Client: The target is a DUF3768 domain-containing protein from Pontibacterium.

Target sequence: MNERTELIRKYNDSFRSRVADPIACQHLIDADLLHIHFTVGIGALTGGGPGYLEILGAVQNAEISEGNDPYGEHDFGAFEHKGAKCYWKFDYYDKLKARGSEDPADLDLTLRVLTIMLASEY

Starting binder sequence: RLVPVYLPITILVASEEEVEEYLRRYADEPGLKREAAERTVRRLRARGYRSASPDDIPGRAFGARDPRGRPLVIVFLPLEVPD

The predicted pose of the binder on its target:
Amino acid sequence: MNERTELIRKYNDSFRSRVADPIACQHLIDADLLHIHFTVGIGALTGGGPGYLEILGAVQNAEISEGNDPYGEHDFGAFEHKGAKCYWKFDYYDKLKARGSEDPADLDLTLRVLTIMLASEY
Amino acid sequence: RLVPVYLPITILVASEEEVEEYLRRYADEPGLKREAAERTVRRLRARGYRSASPDDIPGRAFGARDPRGRPLVIVFLPLEVPD
Repeated sequence: MNERTELIRKYNDSFRSRVADPIACQHLIDADLLHIHFTVGIGALTGGGPGYLEILGAVQNAEISEGNDPYGEHDFGAFEHKGAKCYWKFDYYDKLKARGSEDPADLDLTLRVLTIMLASEY
Repeated sequence: RLVPVYLPITILVASEEEVEEYLRRYADEPGLKREAAERTVRRLRARGYRSASPDDIPGRAFGARDPRGRPLVIVFLPLEVPD
């Protein structure tokens, strides 16, 4: 695994470890480092409102299986929540969210979008 | 003591009908403080999102469109944090 991939992995792990902490998560969003997206299926699964916070806790604590991480970036994972199989995924955009980031290892160039979805929605 | 913080999240909807469903779900929630709504709207507009004015957010949700015109809903989750 090269140094660029290790840095991307470090940032993805760092961001994911903070998503269930309201203060830390808000700082990432306010700094243009992170957006959080939920599909409608996650809304139905969680009941909305406080349920979104519960599933963010599951994402923060989810383990990454080797079969779902072939490039070692820790940008995708599977987990189970309330009996349903779910996925979480980082995508890397430029700051205008117009195209992919030129360098996901550079936080000044990158907006990370974390999307949580049902496995059936993937 | 604990004070409220409003965390903006995005709901990926497939249609205008789903936008209206989510706006109805949050219509009876207390509205955002004006400062928080203005901050969020400024950020979205800078990224090319189109959204309602902060004054037109009747609850903790509003409809928006991304730069490619896709519909979405922004929901502000109330969280309680130490002062």

Consultant: All structures and binding effects discussed here are computed predictions, not measurements.

Client: In the first round, does Y6L+R25Q improve, impair or maintain binding?

Consultant: It likely impairs it. The binder's Tyr6, on its first strand, only grazes target Gln26, and its Arg25, on the first helix, has no steady partner. The variant cannot be placed reliably, and such sparse contacts don't explain why. The starting design remains our reference, the best so far.

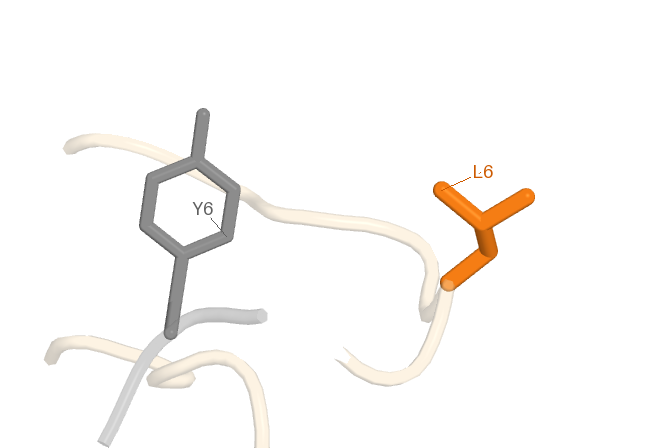
Y6L laid onto the earlier pose, with the old side chain gray, the new one orange and no target residue (otherwise blue) near enough to draw. The close-ups each come from a single predicted structure, whose polar contacts are dashed; the discussion ignores those that don't recur across predictions.

Client: Does I9Y+T10N+R43M gain or lose affinity against the reference?

Consultant: It is predicted to lose affinity. Binder Ile9 rests against target Ile36, Phe38 and Tyr52, while Thr10 pairs its backbone with the target's strand at Ile36 and Phe38. Arg43, on the binder's second helix, forms a salt bridge to target Asp30. No dependable pose emerges. Crowding by tyrosine, weaker strand preference in asparagine or the lost charge could each contribute.

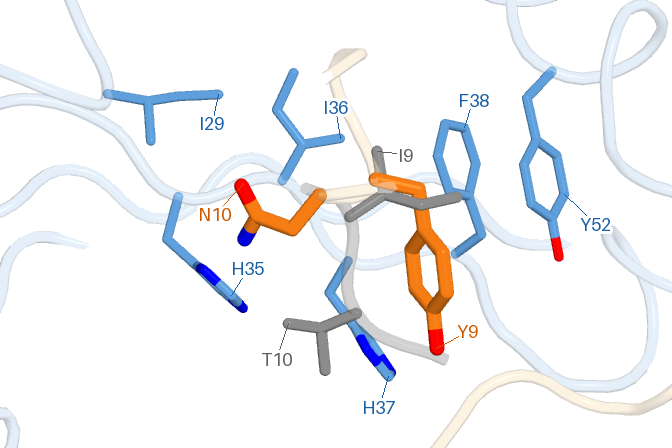
I9Y and T10N with target Ile29, His35, Ile36, His37, Phe38 and Tyr52.

Client: Is L12P expected to keep, gain or lose binding?

Consultant: It is likely to lose binding. Binder Leu12 lies against target His37 and Phe38 and hydrogen-bonds to Phe38, backbone to backbone. Proline lacks an amide hydrogen and suits strands poorly, so it probably disrupts this pairing, though the variant's placement is uncertain.

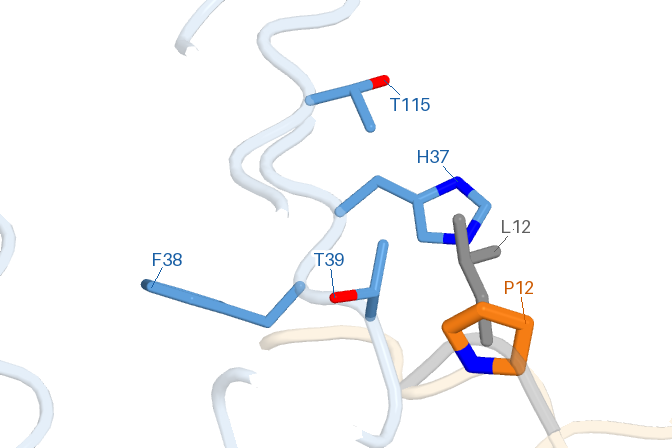
L12P with target His37, Phe38, Thr39 and Thr115.

Client: How does E16D alter recognition of the target?

Consultant: Predicted recognition improves. Neither glutamate nor the shorter aspartate makes steady target contact from this spot on the binder's first helix. Elsewhere, binder Arg47 gains a hydrogen bond to the backbone of target Lys95, so any effect seems indirect. This variant becomes the reference.

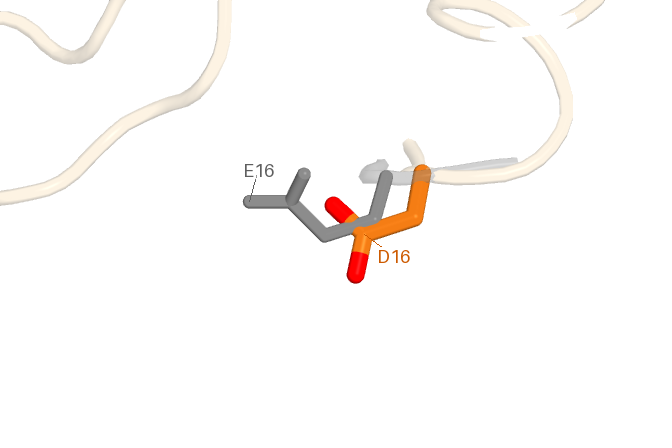
E16D, with no target residue close enough to draw.

Client: What does Y22E+L79F do to binding?

Consultant: It strengthens modelled binding. On the binder's first helix, Tyr22 leans on target Val40, whereas Glu22 just brushes target Tyr52. On the third strand, Phe79 meets target Pro22 and Leu53, as leucine does. The larger ring may cover that hydrophobic patch better, but the swaps can't be credited separately. Both carry forward.

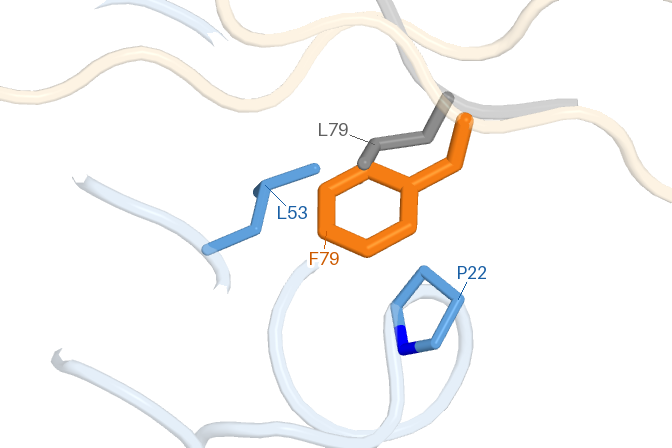
L79F with target Pro22 and Leu53.

Client: Would E22R+R39K improve, impair or maintain binding?

Consultant: It likely impairs it severely, with no trustworthy pose. The binder's Glu22, near target Tyr52, reverses charge. Its Arg39, on the second helix, forms a salt bridge with target Asp30, and lysine keeps the charge but has less reach and fewer hydrogen-bond donors. Either swap could be responsible.

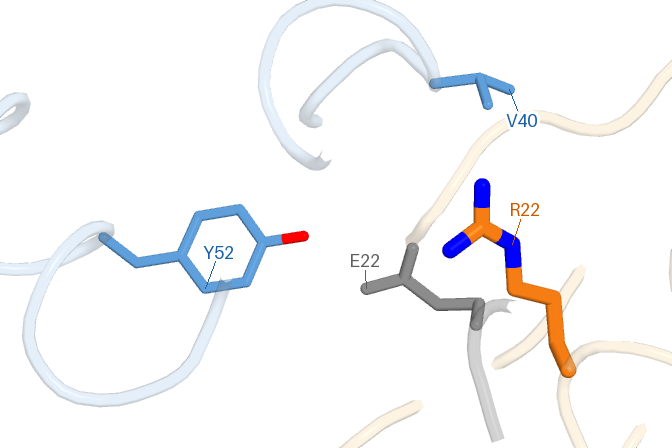
E22R with target Val40 and Tyr52.

Client: Does Y26F+L77N gain or lose affinity?

Consultant: It loses a great deal of predicted affinity, and its placement is unresolved. Binder Tyr26, on the first helix, hydrogen-bonds to the backbone of target Gly49, and phenylalanine lacks the hydroxyl for that. Binder Leu77, on the third strand, covers target Gly49, Tyr52 and Leu53, a largely nonpolar surface that probably suits asparagine badly.

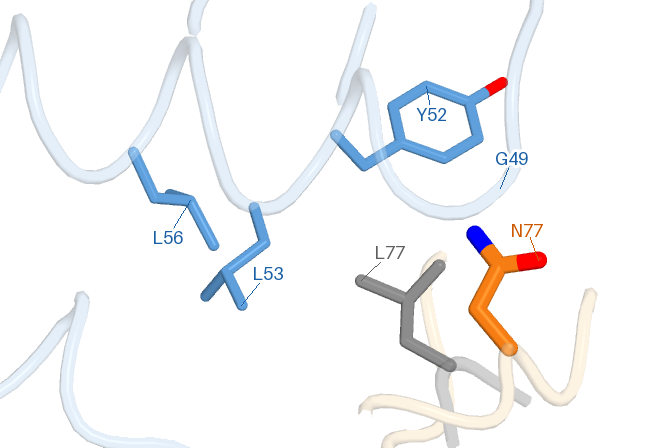
L77N with target Gly49, Tyr52, Leu53 and Leu56.

Client: Should I11V+L12H+Y26F keep, gain or lose binding?

Consultant: It is likely to lose binding. The binder's Val11 still reaches target Phe38 and Tyr52. His12 keeps the backbone pairing and adds a hydrogen bond to target His37, while Phe26 touches target Gly49 without bonding to it. Binder Thr10 trades packing for hydrogen bonds, and Arg47 loses its bond to target Lys95. The new polar contacts apparently don't make up for the other changes.

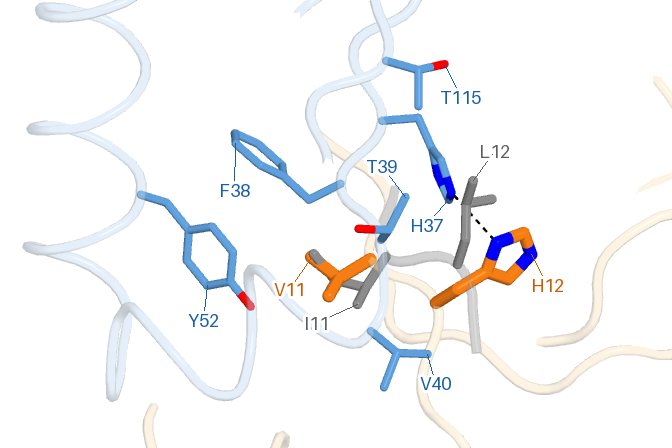
L12H and I11V with target His37, Phe38, Thr39, Val40, Tyr52 and Thr115.

Client: How does L12T+L77N change recognition?

Consultant: Recognition is predicted to worsen sharply, leaving no reliable pose. Threonine can still pair its backbone but offers target His37 less nonpolar surface than binder Leu12 does. Asn77 again puts a polar group by target Tyr52 and Leu53. Two large losses make L77N suspect, though neither round isolates it.

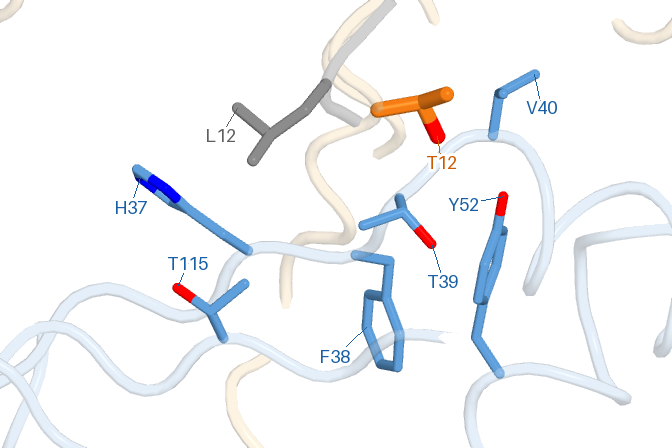
L12T laid onto the earlier pose, with target His37, Phe38, Thr39, Val40, Tyr52 and Thr115.

Client: What does S15T+R34A do to binding?

Consultant: It strengthens predicted binding and gives us a new reference. Binder position 15, in a loop, and position 34, on the second helix, have no lasting target contact before or after. Binder Leu12 newly touches target Thr39, perhaps through a small shift, but the contacts leave the cause unclear.

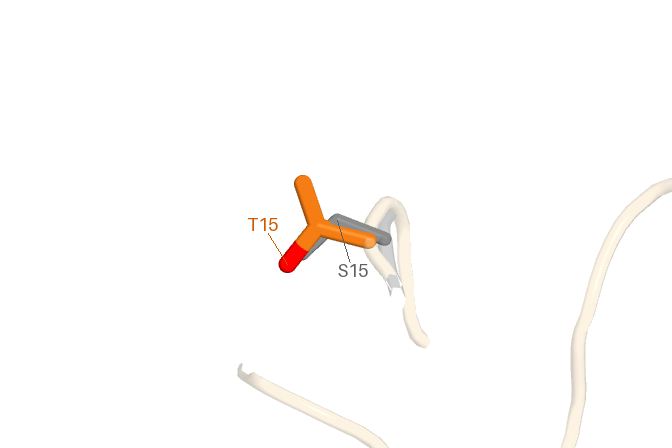
S15T, with no target residue within drawing range.

Client: Does F79R improve, impair or maintain binding?

Consultant: It likely impairs it greatly. Binder Phe79 sits against target Pro22 and Leu53, and with arginine the binder has no convincing placement. Leucine and phenylalanine both fit here, so this lone swap suggests the patch needs a hydrophobic partner and tolerates charge poorly.

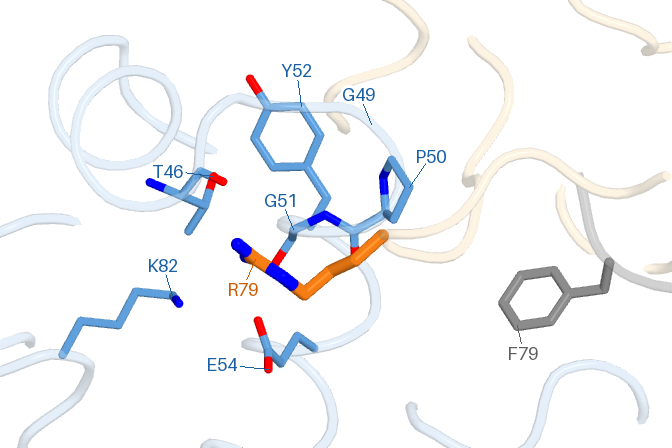
F79R laid onto the earlier pose, with target residues including Gly49, Pro50, Tyr52 and Glu54.

Client: Does L7F+E22K gain or lose affinity?

Consultant: Predicted affinity falls steeply, and the pose is uncertain. Binder Leu7 nestles against Cys25 and Gln26 on a target helix, where a ring may be too bulky. Binder Glu22 now hydrogen-bonds to target Tyr52, and lysine cannot accept such a bond. Both positive residues tried at 22 accompany large losses, though each has a partner swap.

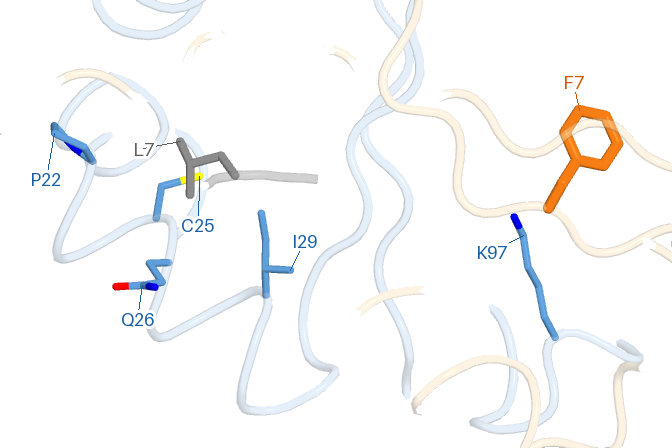
L7F laid onto the earlier pose, with target Pro22, Cys25, Gln26, Ile29 and Lys97.

Client: Is Y6H+R47D+V81F expected to keep, gain or lose binding?

Consultant: It is likely to lose much of its binding, with no dependable placement. Binder Tyr6 skims target Gln26, and Val81, on the third strand, touches target Ile23. Binder Arg47, on the second helix, forms a salt bridge with target Asp32, hydrogen-bonds to His35 and the Lys95 backbone, and rests on Leu96. Aspartate would repel Asp32, a plausible cause, though the other swaps may contribute.

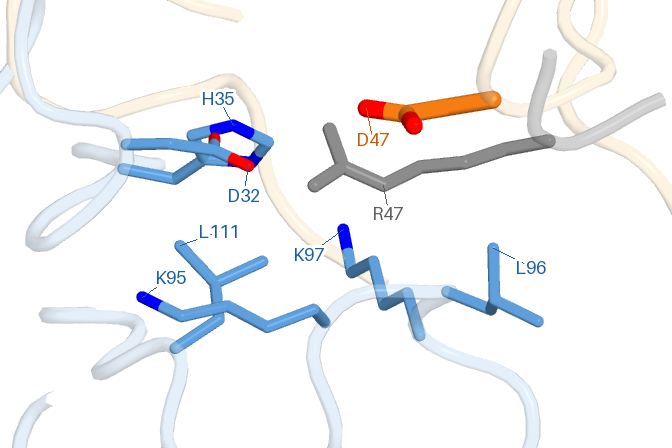
R47D laid onto the earlier pose, with target Asp32, His35, Lys95, Leu96, Lys97 and Leu111.

Client: How does A14R+Y26F+P78R alter recognition?

Consultant: Modelled recognition improves, so all three swaps enter the reference. The binder's loop residue Arg14 now grazes target Val40. Phe26 gives up the bond to target Gly49, and Arg78 loses proline's faint touch on target Leu53. Binder Tyr6 gains a backbone hydrogen bond to target Gln26, while Ile9 and Ile11 lose some packing. Removing proline may regularise the third strand, but that is conjecture. The Tyr26 hydroxyl appears dispensable in this combination.

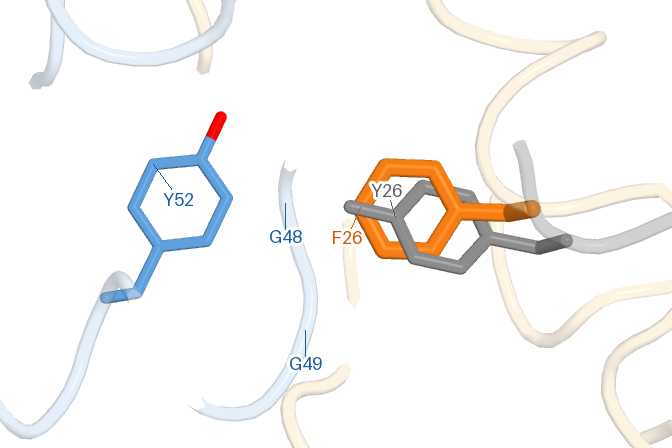
Y26F with target Gly48, Gly49 and Tyr52.

Client: What does L7R+T10L do to binding?

Consultant: It greatly weakens predicted binding, and no pose is credible. Binder Leu7 fits among target Pro22, Cys25, Gln26 and Ile29, probably a poor place for a charge. Leucine at 10 also removes the threonine's strand-favoring branched shape, just where the binder pairs with target Ile36 and Phe38.

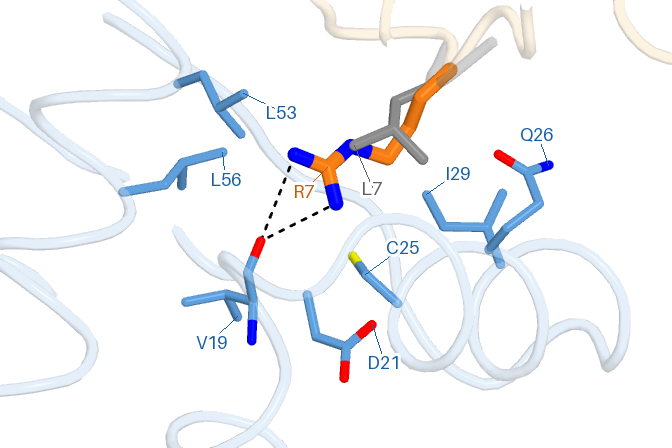
L7R with target residues including Cys25, Gln26, Ile29 and Leu53.

Client: Would L7V+E18V+R47K improve, impair or maintain binding?

Consultant: It likely impairs it. The binder's shorter Val7 retains only target Pro22 from leucine's contacts. Val18, on the first helix, scarcely reaches target Val40, which Glu18 leans on, and binder Leu12 loses its backbone bond to Val40. Lys47 preserves the links to target Asp32 and Lys95, so the valines look the likelier cause.

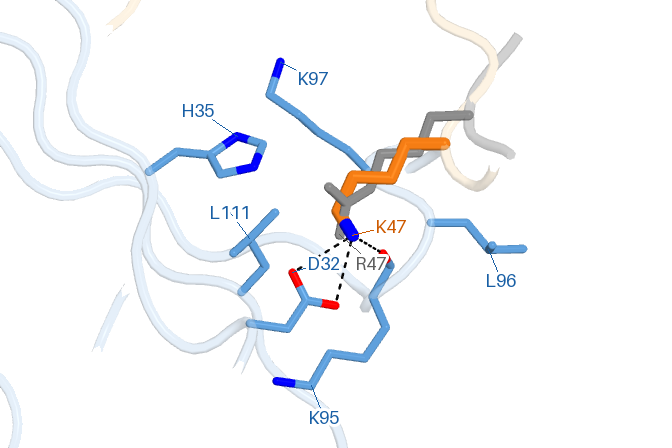
R47K with target Asp32, His35, Lys95, Leu96, Lys97 and Leu111.

Client: Does T10L+F26N+L77Y gain or lose affinity?

Consultant: It is predicted to lose heavily. Binder Leu10 touches target His35 and His37 and still pairs with Phe38, but the backbone bond to Ile36 disappears, as does binder Ile9's packing there. Asn26 stays marginal, like Phe26, and Tyr77 leaves target Tyr52 for Gly49 and Pro50. New contacts appear elsewhere, but seemingly can't offset a frayed strand and displaced packing.

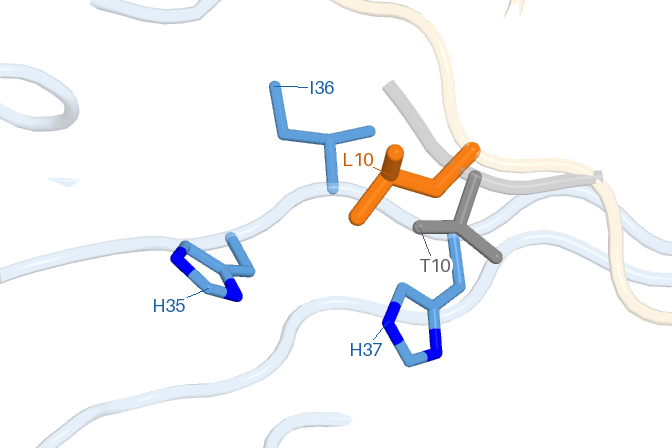
T10L with target His35, Ile36 and His37.

Client: Should I11H keep, gain or lose binding?

Consultant: It is likely to lose a lot. Binder Ile11 only lightly touches target Phe38, Thr39, Val40 and Tyr52, and histidine actually presses more closely on Phe38. The contacts therefore don't explain the drop. Perhaps a polar ring is costly in this mostly nonpolar space, or destabilises the binder's strand.

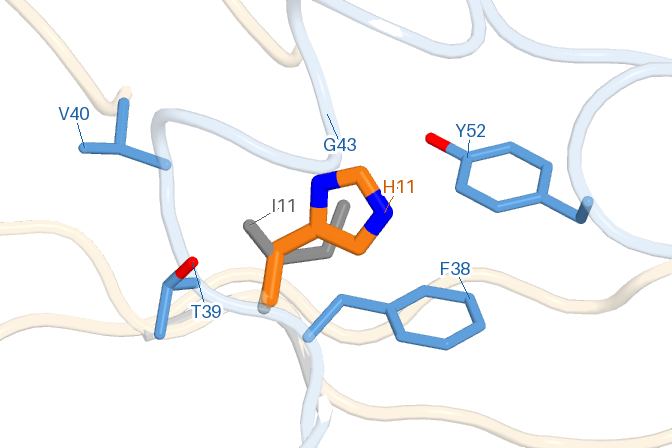
I11H with target Phe38, Thr39, Val40, Gly43 and Tyr52.

Client: How does R43Q alter recognition?

Consultant: Predicted recognition is essentially unchanged. Binder Arg43 hydrogen-bonds to the backbones of target Ile29 and Asp30 and forms a salt bridge with Asp32, whereas glutamine merely brushes them. Binder Ile11 and Leu77 gain some packing, and Leu7 loses some. Arg39 and Arg47 may serve this acidic patch well enough. The reference stays.

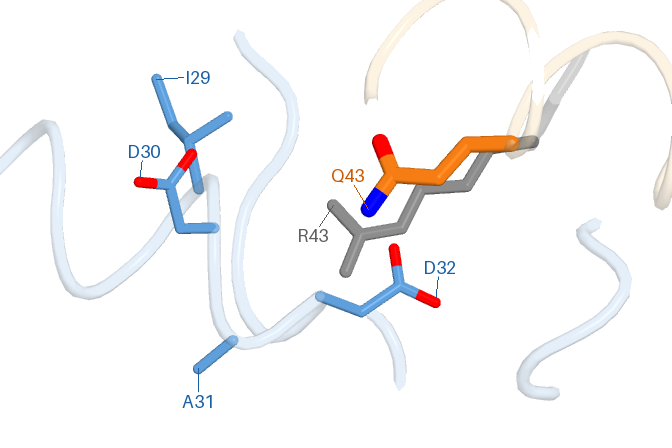
R43Q with target Ile29, Asp30, Ala31 and Asp32.

Client: Which design comes out best overall?

Consultant: The reference from round fourteen, carrying A14R+S15T+E16D+Y22E+Y26F+R34A+P78R+L79F. Its predicted binding is far better than the start's, and its interface is modelled with confidence.

Final sequence: RLVPVYLPITILVRTDEEVEEELRRFADEPGLKAEAAERTVRRLRARGYRSASPDDIPGRAFGARDPRGRPLVIVFLRFEVPD

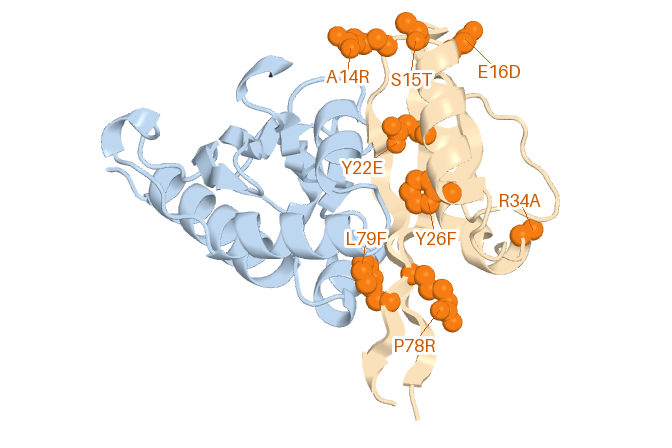
The whole final complex, with the target pale blue, the binder pale orange and side chains that differ from the start as orange spheres.

Client: What does this target want from a binder?

Consultant: The predictions favor a strand whose backbone pairs with target Ile36, Phe38 and Val40, using binder Thr10 and Leu12. Around it they favor aliphatic side chains: leucine at 7 against the target helix from Pro22 to Ile29, and isoleucines at 9 and 11 near Phe38. The binder's third strand does best with hydrophobic cover: Leu77 on target Tyr52, Phe79 on Pro22 and Leu53, and Val81 by Ile23.

They also favor positive residues at binder 39 and 47, facing target Asp30 and Asp32, while 43 tolerates glutamine. They disfavor proline at 12, histidine at 11 and arginine at 79. Less certainly, since these come in combinations, they disfavor replacing Leu7, Thr10 or Leu77, a positive charge at 22 and a negative one at 47. Several predicted gains involve positions with little or no target contact, so the periphery deserves exploring while this core is preserved.